The target was the bacterial small ribosomal subunit protein bS20.

Target sequence: MPNIKSAAKRVEVTRKRTMRNTRIKSALKTTIRKFEEALKNASHDEARLKLRNAIRAIDKAVTKGVLHKNTASRKKSRLTKRFNKLTG

Starting antibody Fv, numbered sequentially along each chain: VH: QVQLVQSGAEVKKPGASVKVSCKASGYISIYSAMHWVRQAPGQGLEWMGYIRPFDGKAKYHQNFKDRVTMTRDTSISTAYMELSRLRSDDTAVYYCARLAYDKDSWVRRLYWGQGTTVTVSS VL: DIVMSQSPSSLSASVGDRVTITCKSSQSILESDIKINYLAWYQQKPGKSPKLLIYWGSTRQSGVPDRFSGSGSGTDFTLTISSLQPEDFATYYCQQSTDGYTFGQGTKLEIK

The predicted pose of the binder on its target:
Amino acid sequence: MPNIKSAAKRVEVTRKRTMRNTRIKSALKTTIRKFEEALKNASHDEARLKLRNAIRAIDKAVTKGVLHKNTASRKKSRLTKRFNKLTG
Amino acid sequence: QVQLVQSGAEVKKPGASVKVSCKASGYISIYSAMHWVRQAPGQGLEWMGYIRPFDGKAKYHQNFKDRVTMTRDTSISTAYMELSRLRSDDTAVYYCARLAYDKDSWVRRLYWGQGTTVTVSS
Amino acid sequence: DIVMSQSPSSLSASVGDRVTITCKSSQSILESDIKINYLAWYQQKPGKSPKLLIYWGSTRQSGVPDRFSGSGSGTDFTLTISSLQPEDFATYYCQQSTDGYTFGQGTKLEIK
């Protein structure tokens, strides 16, 4: 008889990882949105803080396996270029 | 409330260098760029570049890239522009200009210093 | 580089006249995400540093009289002085600020 307990465990692990990954992706989107709002409506000082937070969230997503490192590098580059445009 | 005060007029010979200073009084974000713009007699405004105080990184216009160096000292709220290998056509008024901070952070306004006259003659 | 072309290079006008100065960019300077133009207008009098009049193409800087107005979007921009005053005789510059900065060549406004 196939190991039904092993199959059930694999399903539960996958469900937990999917929920965690969705939470990480949602948090990342929120952090990037807050940075973009600061660029639009806030000081250069506040925008710099939000940029740092967004970069940290992107790096966390790589560490957790939610983002590929190449995608993360592109995202960080785009955000940094936006900040430089605001402050330059 | 923020004022930009530049160093005094300079007379230089061709081949020399000049270093103009620009001191900000009042609050200035270390993330807000300091721009340099020059104006030859009877001519228009010519953007030379900017420096970001927090990391000291500069962006130079292509026409000045090989001859200009922009630096800053954040401890005394002062930016510097150095132009080397001076020619007679570098005779101009040199302005520093601060990128304004505003609640509408997409605003790209410059507030100007009083200008520094640099005369290059043999 | 984004080239900014002003027209005319100079003009003569009388006190009370309506004056129009145009500025054209070589490519769009509209930030489509937030629908603002990175276009400013400056006034400069002899021996003085430039003074900001208009930013975002049409927004008047604080303390600038209502007779100054900016219009246009994308590549074509206009500064209008609705009723010229003696203190308005100056040189006017448009300026883009999207990637590096570029000024128009200037428009000298003289008393007729």

All structures and binding outcomes were computed, and none was tested by experiment.

The first design swapped heavy-chain Ser105 to Met, at a CDR-H3 position with no steady target contact. Computed binding went down, and the starting antibody remained the template. No reliable pose emerged; the longer side chain may have crowded the nearby target surface.

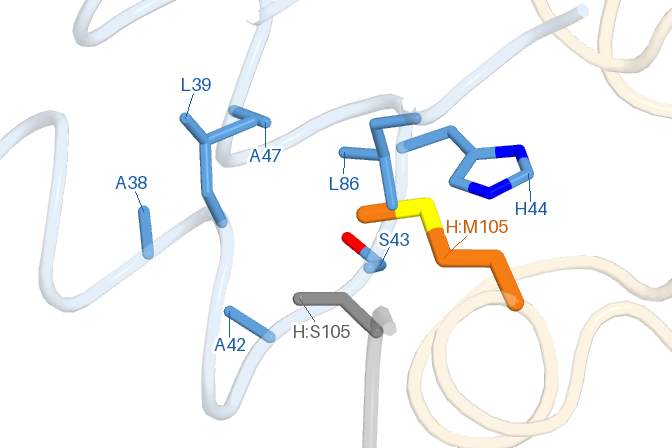
Heavy-chain Ser105 (gray) to Met (orange), overlaid on the template pose, with target residues including Ala42, Ser43 and His44 in blue. These views use one predicted model apiece and draw its polar contacts as dashes; some don't hold up in repeat predictions, and the text doesn't count them.

Heavy-chain Lys103, which also lacked a lasting partner, was changed to Leu. Computed binding again went down, and the antibody could not be placed with confidence. The contacts did not explain this loss.

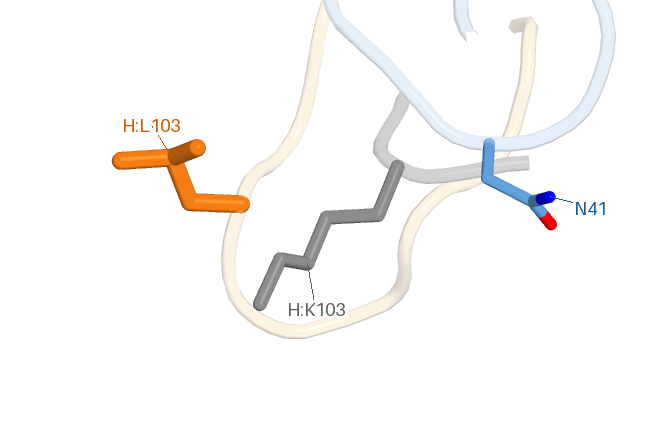
Heavy-chain Lys103 to Leu, overlaid near target Asn41.

In CDR-L1, light-chain Glu31 to Asp shortened a side chain that formed a salt bridge with target Lys85. Computed binding went up, and this design became the template. Asp31 only grazed target Arg82, but light-chain Thr98 gained a backbone hydrogen bond to Lys85 and heavy-chain Leu99 met target Ala42. Releasing the original salt bridge may have let the interface settle more favorably.

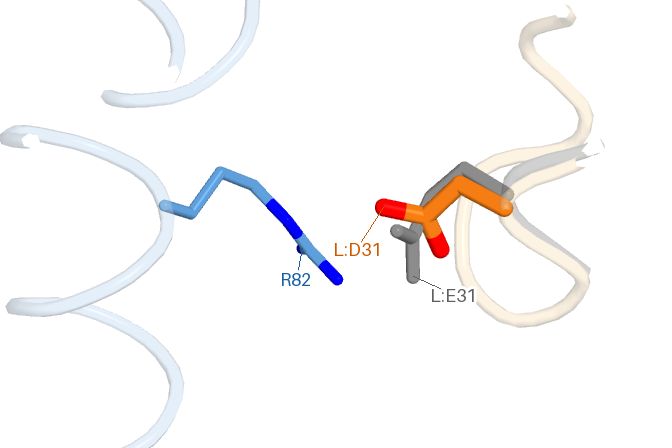
Light-chain Glu31 to Asp, overlaid near target Arg82.

Heavy-chain Tyr50 to His altered a CDR-H2 residue that rested against the target's terminal Gly88. Computed binding went up, so the swap joined Asp31 in the template. His50 scarcely reached Gly88, and the two contacts just gained disappeared, as did packing between heavy-chain Tyr31 and target His44. In exchange, heavy-chain Tyr31 and Arg108 formed hydrogen bonds with target Thr87 and Leu39, respectively, and light-chain Ile34 met target Glu36. The smaller ring probably helped indirectly, by permitting this rearrangement.

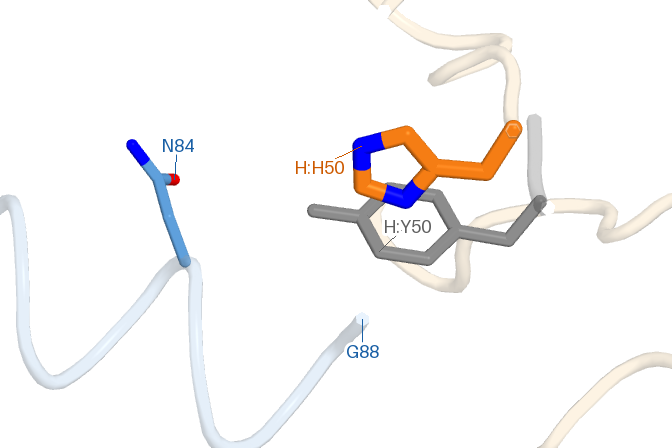
Heavy-chain Tyr50 to His, with target Asn84 and Gly88.

The next design changed heavy-chain Tyr27, a CDR-H1 residue hydrogen-bonded to target Asp45, to Arg. Computed binding went down sharply, leaving no dependable pose. Although arginine can pair with aspartate, complementary charge apparently could not replace the shape of the ring and the placement of its hydroxyl.

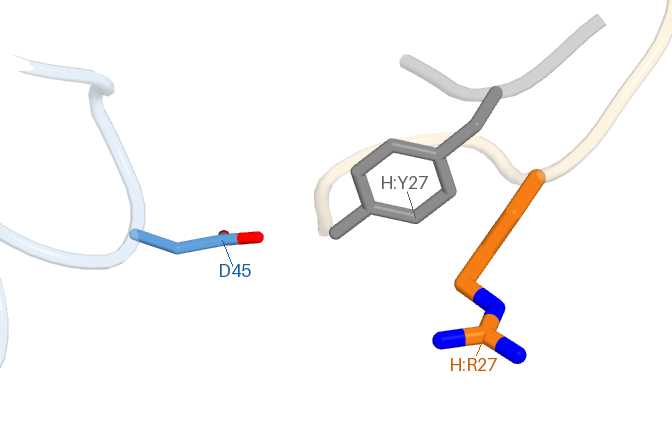
Heavy-chain Tyr27 to Arg, overlaid near target Asp45.

Target Asp45 also accepted a hydrogen bond from heavy-chain Ser29, which was swapped to His. This sent computed binding far down, and the pose became uncertain. An imidazole may have been too large to donate a hydrogen bond from where the short serine sat.

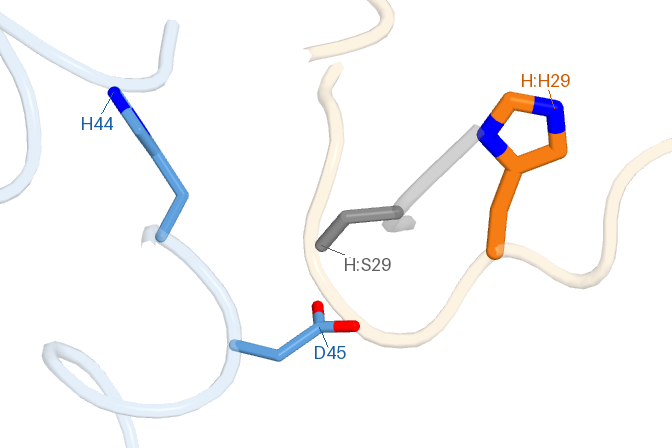
Heavy-chain Ser29 to His, with target His44 and Asp45.

Further along CDR-H1, heavy-chain Ser32 to Phe replaced a hydrogen-bond partner of target His44. Computed binding went down steeply, and no convincing complex was modelled. The likely difficulty was fitting a phenyl ring into a space suited to a small residue.

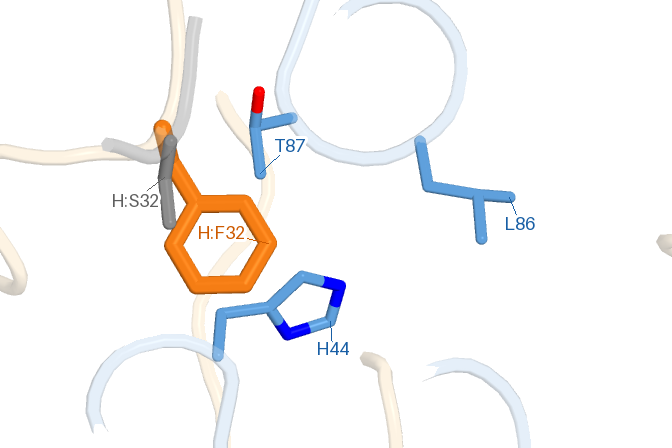
Heavy-chain Ser32 to Phe, with target His44, Leu86 and Thr87.

Heavy-chain Tyr31 to Phe removed the hydroxyl from a residue that lay against target Arg48 and Phe83 and bonded through its backbone to Thr87. Computed binding held about level, and the template kept Tyr. Phe31 preserved both packing contacts, though not the backbone bond, suggesting that the ring mattered more than its hydroxyl.

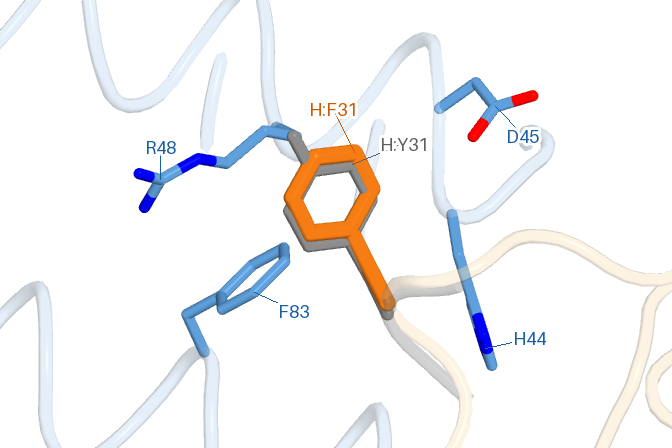
Heavy-chain Tyr31 to Phe, with target His44, Asp45, Arg48 and Phe83.

Light-chain Ile34 in CDR-L1 touched target Glu36, Lys40 and Arg82 and made a backbone hydrogen bond to Lys40. When it was swapped to Arg, computed binding went down by a wide margin. No trustworthy pose remained, plausibly because a compact hydrophobic group had given way to a positive charge beside two basic target residues.

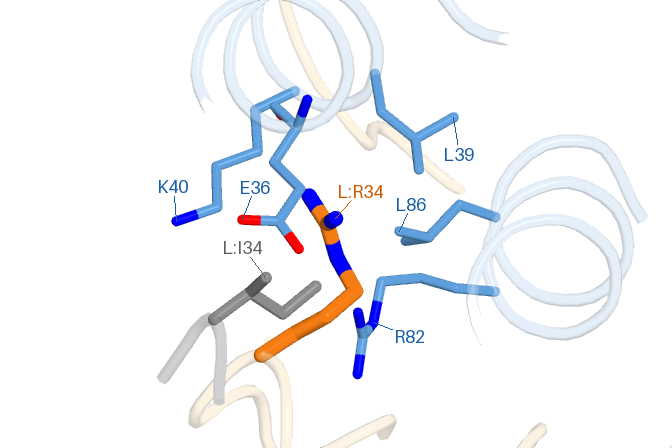
Light-chain Ile34 to Arg, overlaid near target Glu36, Lys40 and Arg82.

In the same loop, light-chain Tyr38 to Asn replaced a ring that leaned on target Lys85 and Leu86. Computed binding went far down, with no reliable placement of the antibody. A short polar amide presumably could not cover the leucine and the aliphatic stem of the lysine.

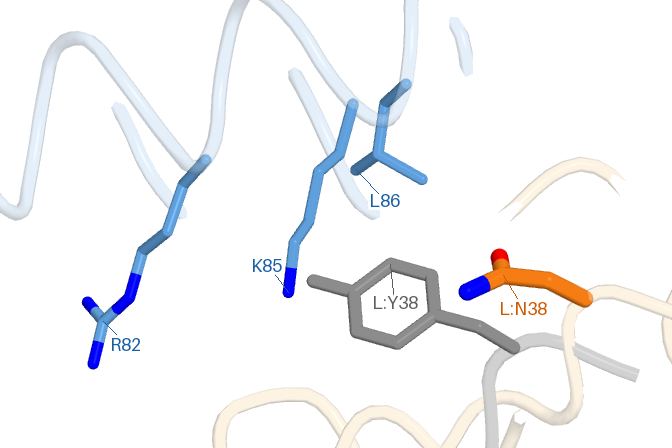
Light-chain Tyr38 to Asn, with target Arg82, Lys85 and Leu86.

Heavy-chain Leu99, which packed against target His44 from CDR-H3, was swapped to His. Computed binding was essentially unchanged, and Leu stayed in the template. His99 made only glancing contact with target His44 and Gly88, while heavy-chain Ser32 lost its hydrogen bond to His44. Neither that bond nor the leucine packing therefore seemed essential.

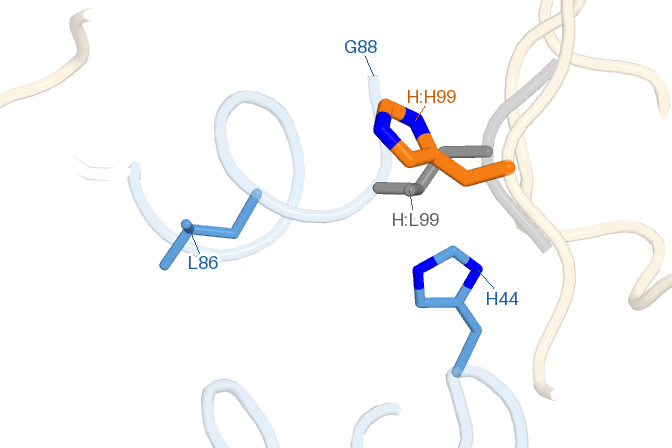
Heavy-chain Leu99 to His, with target His44, Leu86 and Gly88.

Heavy-chain Ala33 to Tyr enlarged a CDR-H1 residue that touched target Gly88 and shared a backbone-to-backbone hydrogen bond with Thr87. Computed binding went down heavily, and the pose was unresolved. With the two main chains so close, there was probably no room for an aromatic ring.

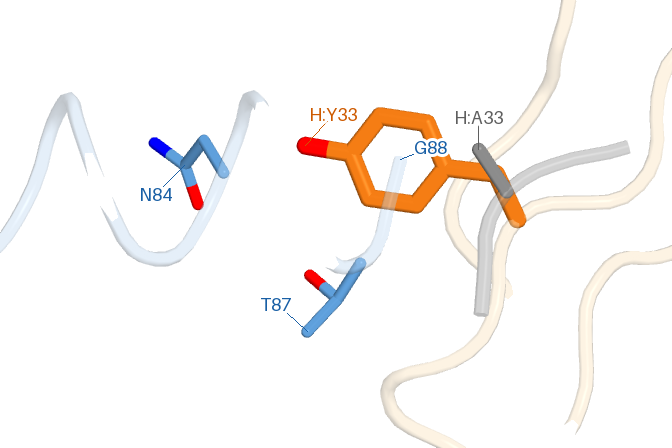
Heavy-chain Ala33 to Tyr, with target Asn84, Thr87 and Gly88.

Light-chain Asp31, which in the current template formed a salt bridge with target Arg82, was changed to Trp. Computed binding stayed about the same, so Asp was retained. The indole lay against target Lys85 and Leu86 in a shifted pose. The heavy chain gained contacts with target His44, Thr87 and Gly88 and lost others with Leu39, Ala42 and Ser43. These changes apparently balanced, implying that this position did not require a negative charge.

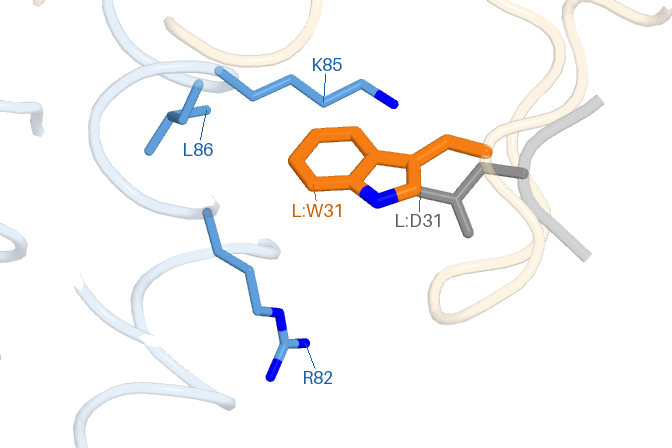
Light-chain Asp31 to Trp, overlaid near target Arg82, Lys85 and Leu86.

Another design returned to heavy-chain Ser29, the hydrogen-bond partner of target Asp45, and swapped it to Asn. Computed binding went down sharply, without a credible pose. Asn, like His, can donate a hydrogen bond, so both results pointed to a need for serine's size and geometry rather than polarity alone.

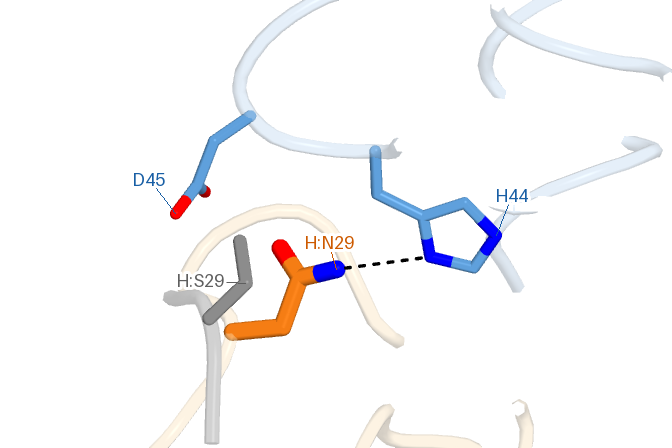
Heavy-chain Ser29 to Asn, with target His44 and Asp45.

Heavy-chain Ser32 to Leu put an aliphatic group in place of the hydroxyl bonded to target His44. Computed binding went far down, and the complex could not be confidently modelled. Because the His99 design had lost this bond without penalty, bulk was the likelier problem for both Leu and Phe.

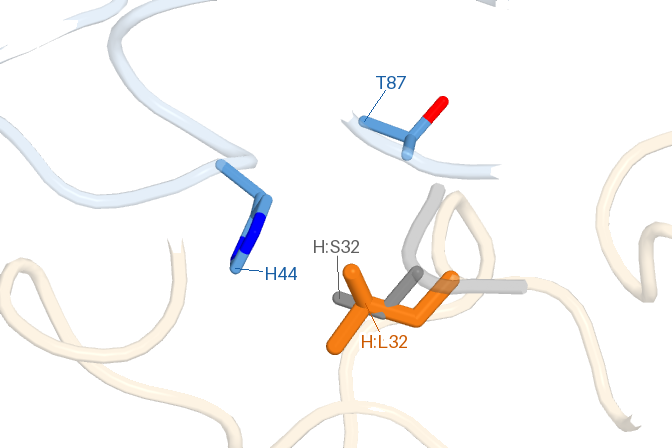
Heavy-chain Ser32 to Leu, with target His44 and Thr87.

In CDR-L3, light-chain Tyr101 packed against target Gly88 and hydrogen-bonded to its backbone. With a swap to Leu, computed binding went down steeply. No firm pose was obtained; leucine probably lacked both the reach and the polar tip needed to hold the end of the target chain.

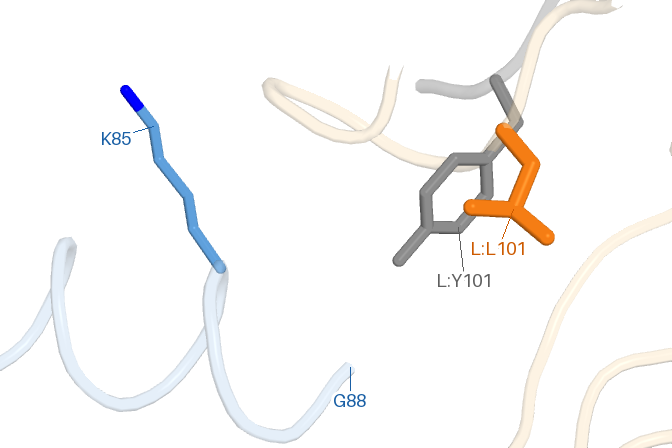
Light-chain Tyr101 to Leu, with target Lys85 and Gly88.

Heavy-chain Tyr101 to Gln changed a CDR-H3 residue that rested on the target loop at Ala42 and Ser43. Computed binding went up, making this design the template. Gln101 hydrogen-bonded to the backbones of target Ala42 and His44 and to the His44 side chain, while packing against Ser43 and His44. Heavy-chain Trp106 now covered Ala42 and Ser43, and heavy-chain Leu99 reached target Thr87. The flexible amide seemed to suit the loop's exposed polar groups, and these gains likely outweighed the hydrogen bonds lost from heavy-chain Ser32, Ala33 and Arg108 to target His44, Thr87 and Leu39, respectively.

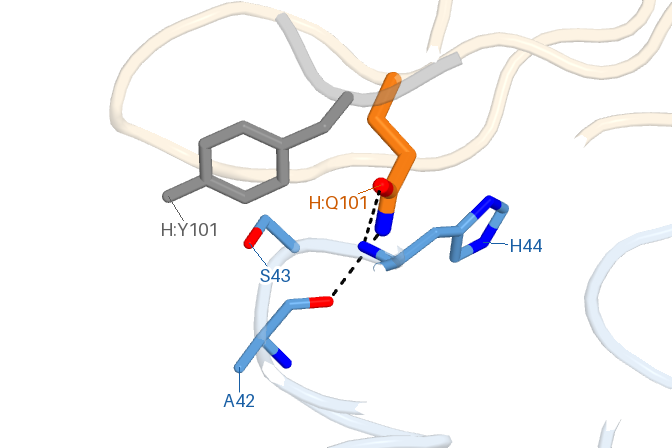
Heavy-chain Tyr101 to Gln, with target Ala42, Ser43 and His44.

On this template, light-chain Tyr38, still lying against target Lys85 and Leu86, was swapped to Val. Computed binding went down, and Tyr was kept. Val38 made no persistent contact and the pose shifted, restoring the heavy-chain Ser32 and Ala33 bonds but costing heavy-chain Gln101 its bonds to the target backbone and its packing on Ser43. Together with the Asn result, this suggested that the site needed the reach of a large side chain.

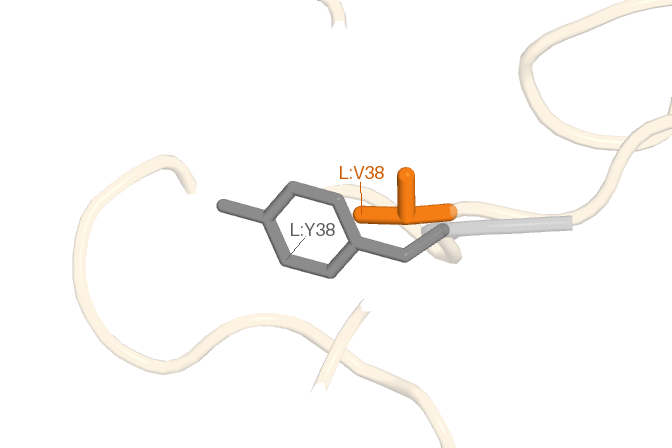
Light-chain Tyr38 to Val, overlaid on the new pose, with no target residue near enough to draw.

The best design of the series combined light-chain Glu31 to Asp with heavy-chain Tyr50 to His and Tyr101 to Gln. Its computed binding was far above that of the start, although its interface was predicted with only moderate confidence.

Final sequence: VH: QVQLVQSGAEVKKPGASVKVSCKASGYISIYSAMHWVRQAPGQGLEWMGHIRPFDGKAKYHQNFKDRVTMTRDTSISTAYMELSRLRSDDTAVYYCARLAQDKDSWVRRLYWGQGTTVTVSS VL: DIVMSQSPSSLSASVGDRVTITCKSSQSILDSDIKINYLAWYQQKPGKSPKLLIYWGSTRQSGVPDRFSGSGSGTDFTLTISSLQPEDFATYYCQQSTDGYTFGQGTKLEIK

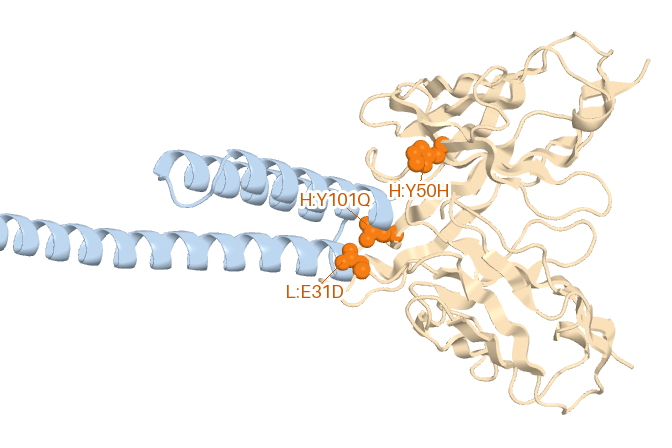
The final complex, with the target in pale blue, the antibody in pale orange and the swapped side chains as orange spheres.

Overall, the predictions favored a binder that engaged both the target segment from Ala42 to Asp45 and the terminal stretch from Arg82 to Gly88. The first called for well-placed neutral hydrogen-bonding groups: heavy-chain Tyr27 and Ser29 for target Asp45, and heavy-chain Gln101 for the adjoining loop. The second favored large rings at light-chain positions 38 and 101, a hydrophobic residue at light-chain 34, and His over Tyr at heavy-chain 50. Some latitude remained, since heavy-chain 31 accepted Tyr or Phe, heavy-chain 99 accepted Leu or His, and light-chain 31 preferred Asp to Glu but also tolerated Trp. The predictions disfavored added bulk at heavy-chain 29, 32 and 33, Arg at heavy-chain 27 or light-chain 34, smaller replacements for the two light-chain tyrosines, and the hydrophobic swaps tried at heavy-chain 103 and 105.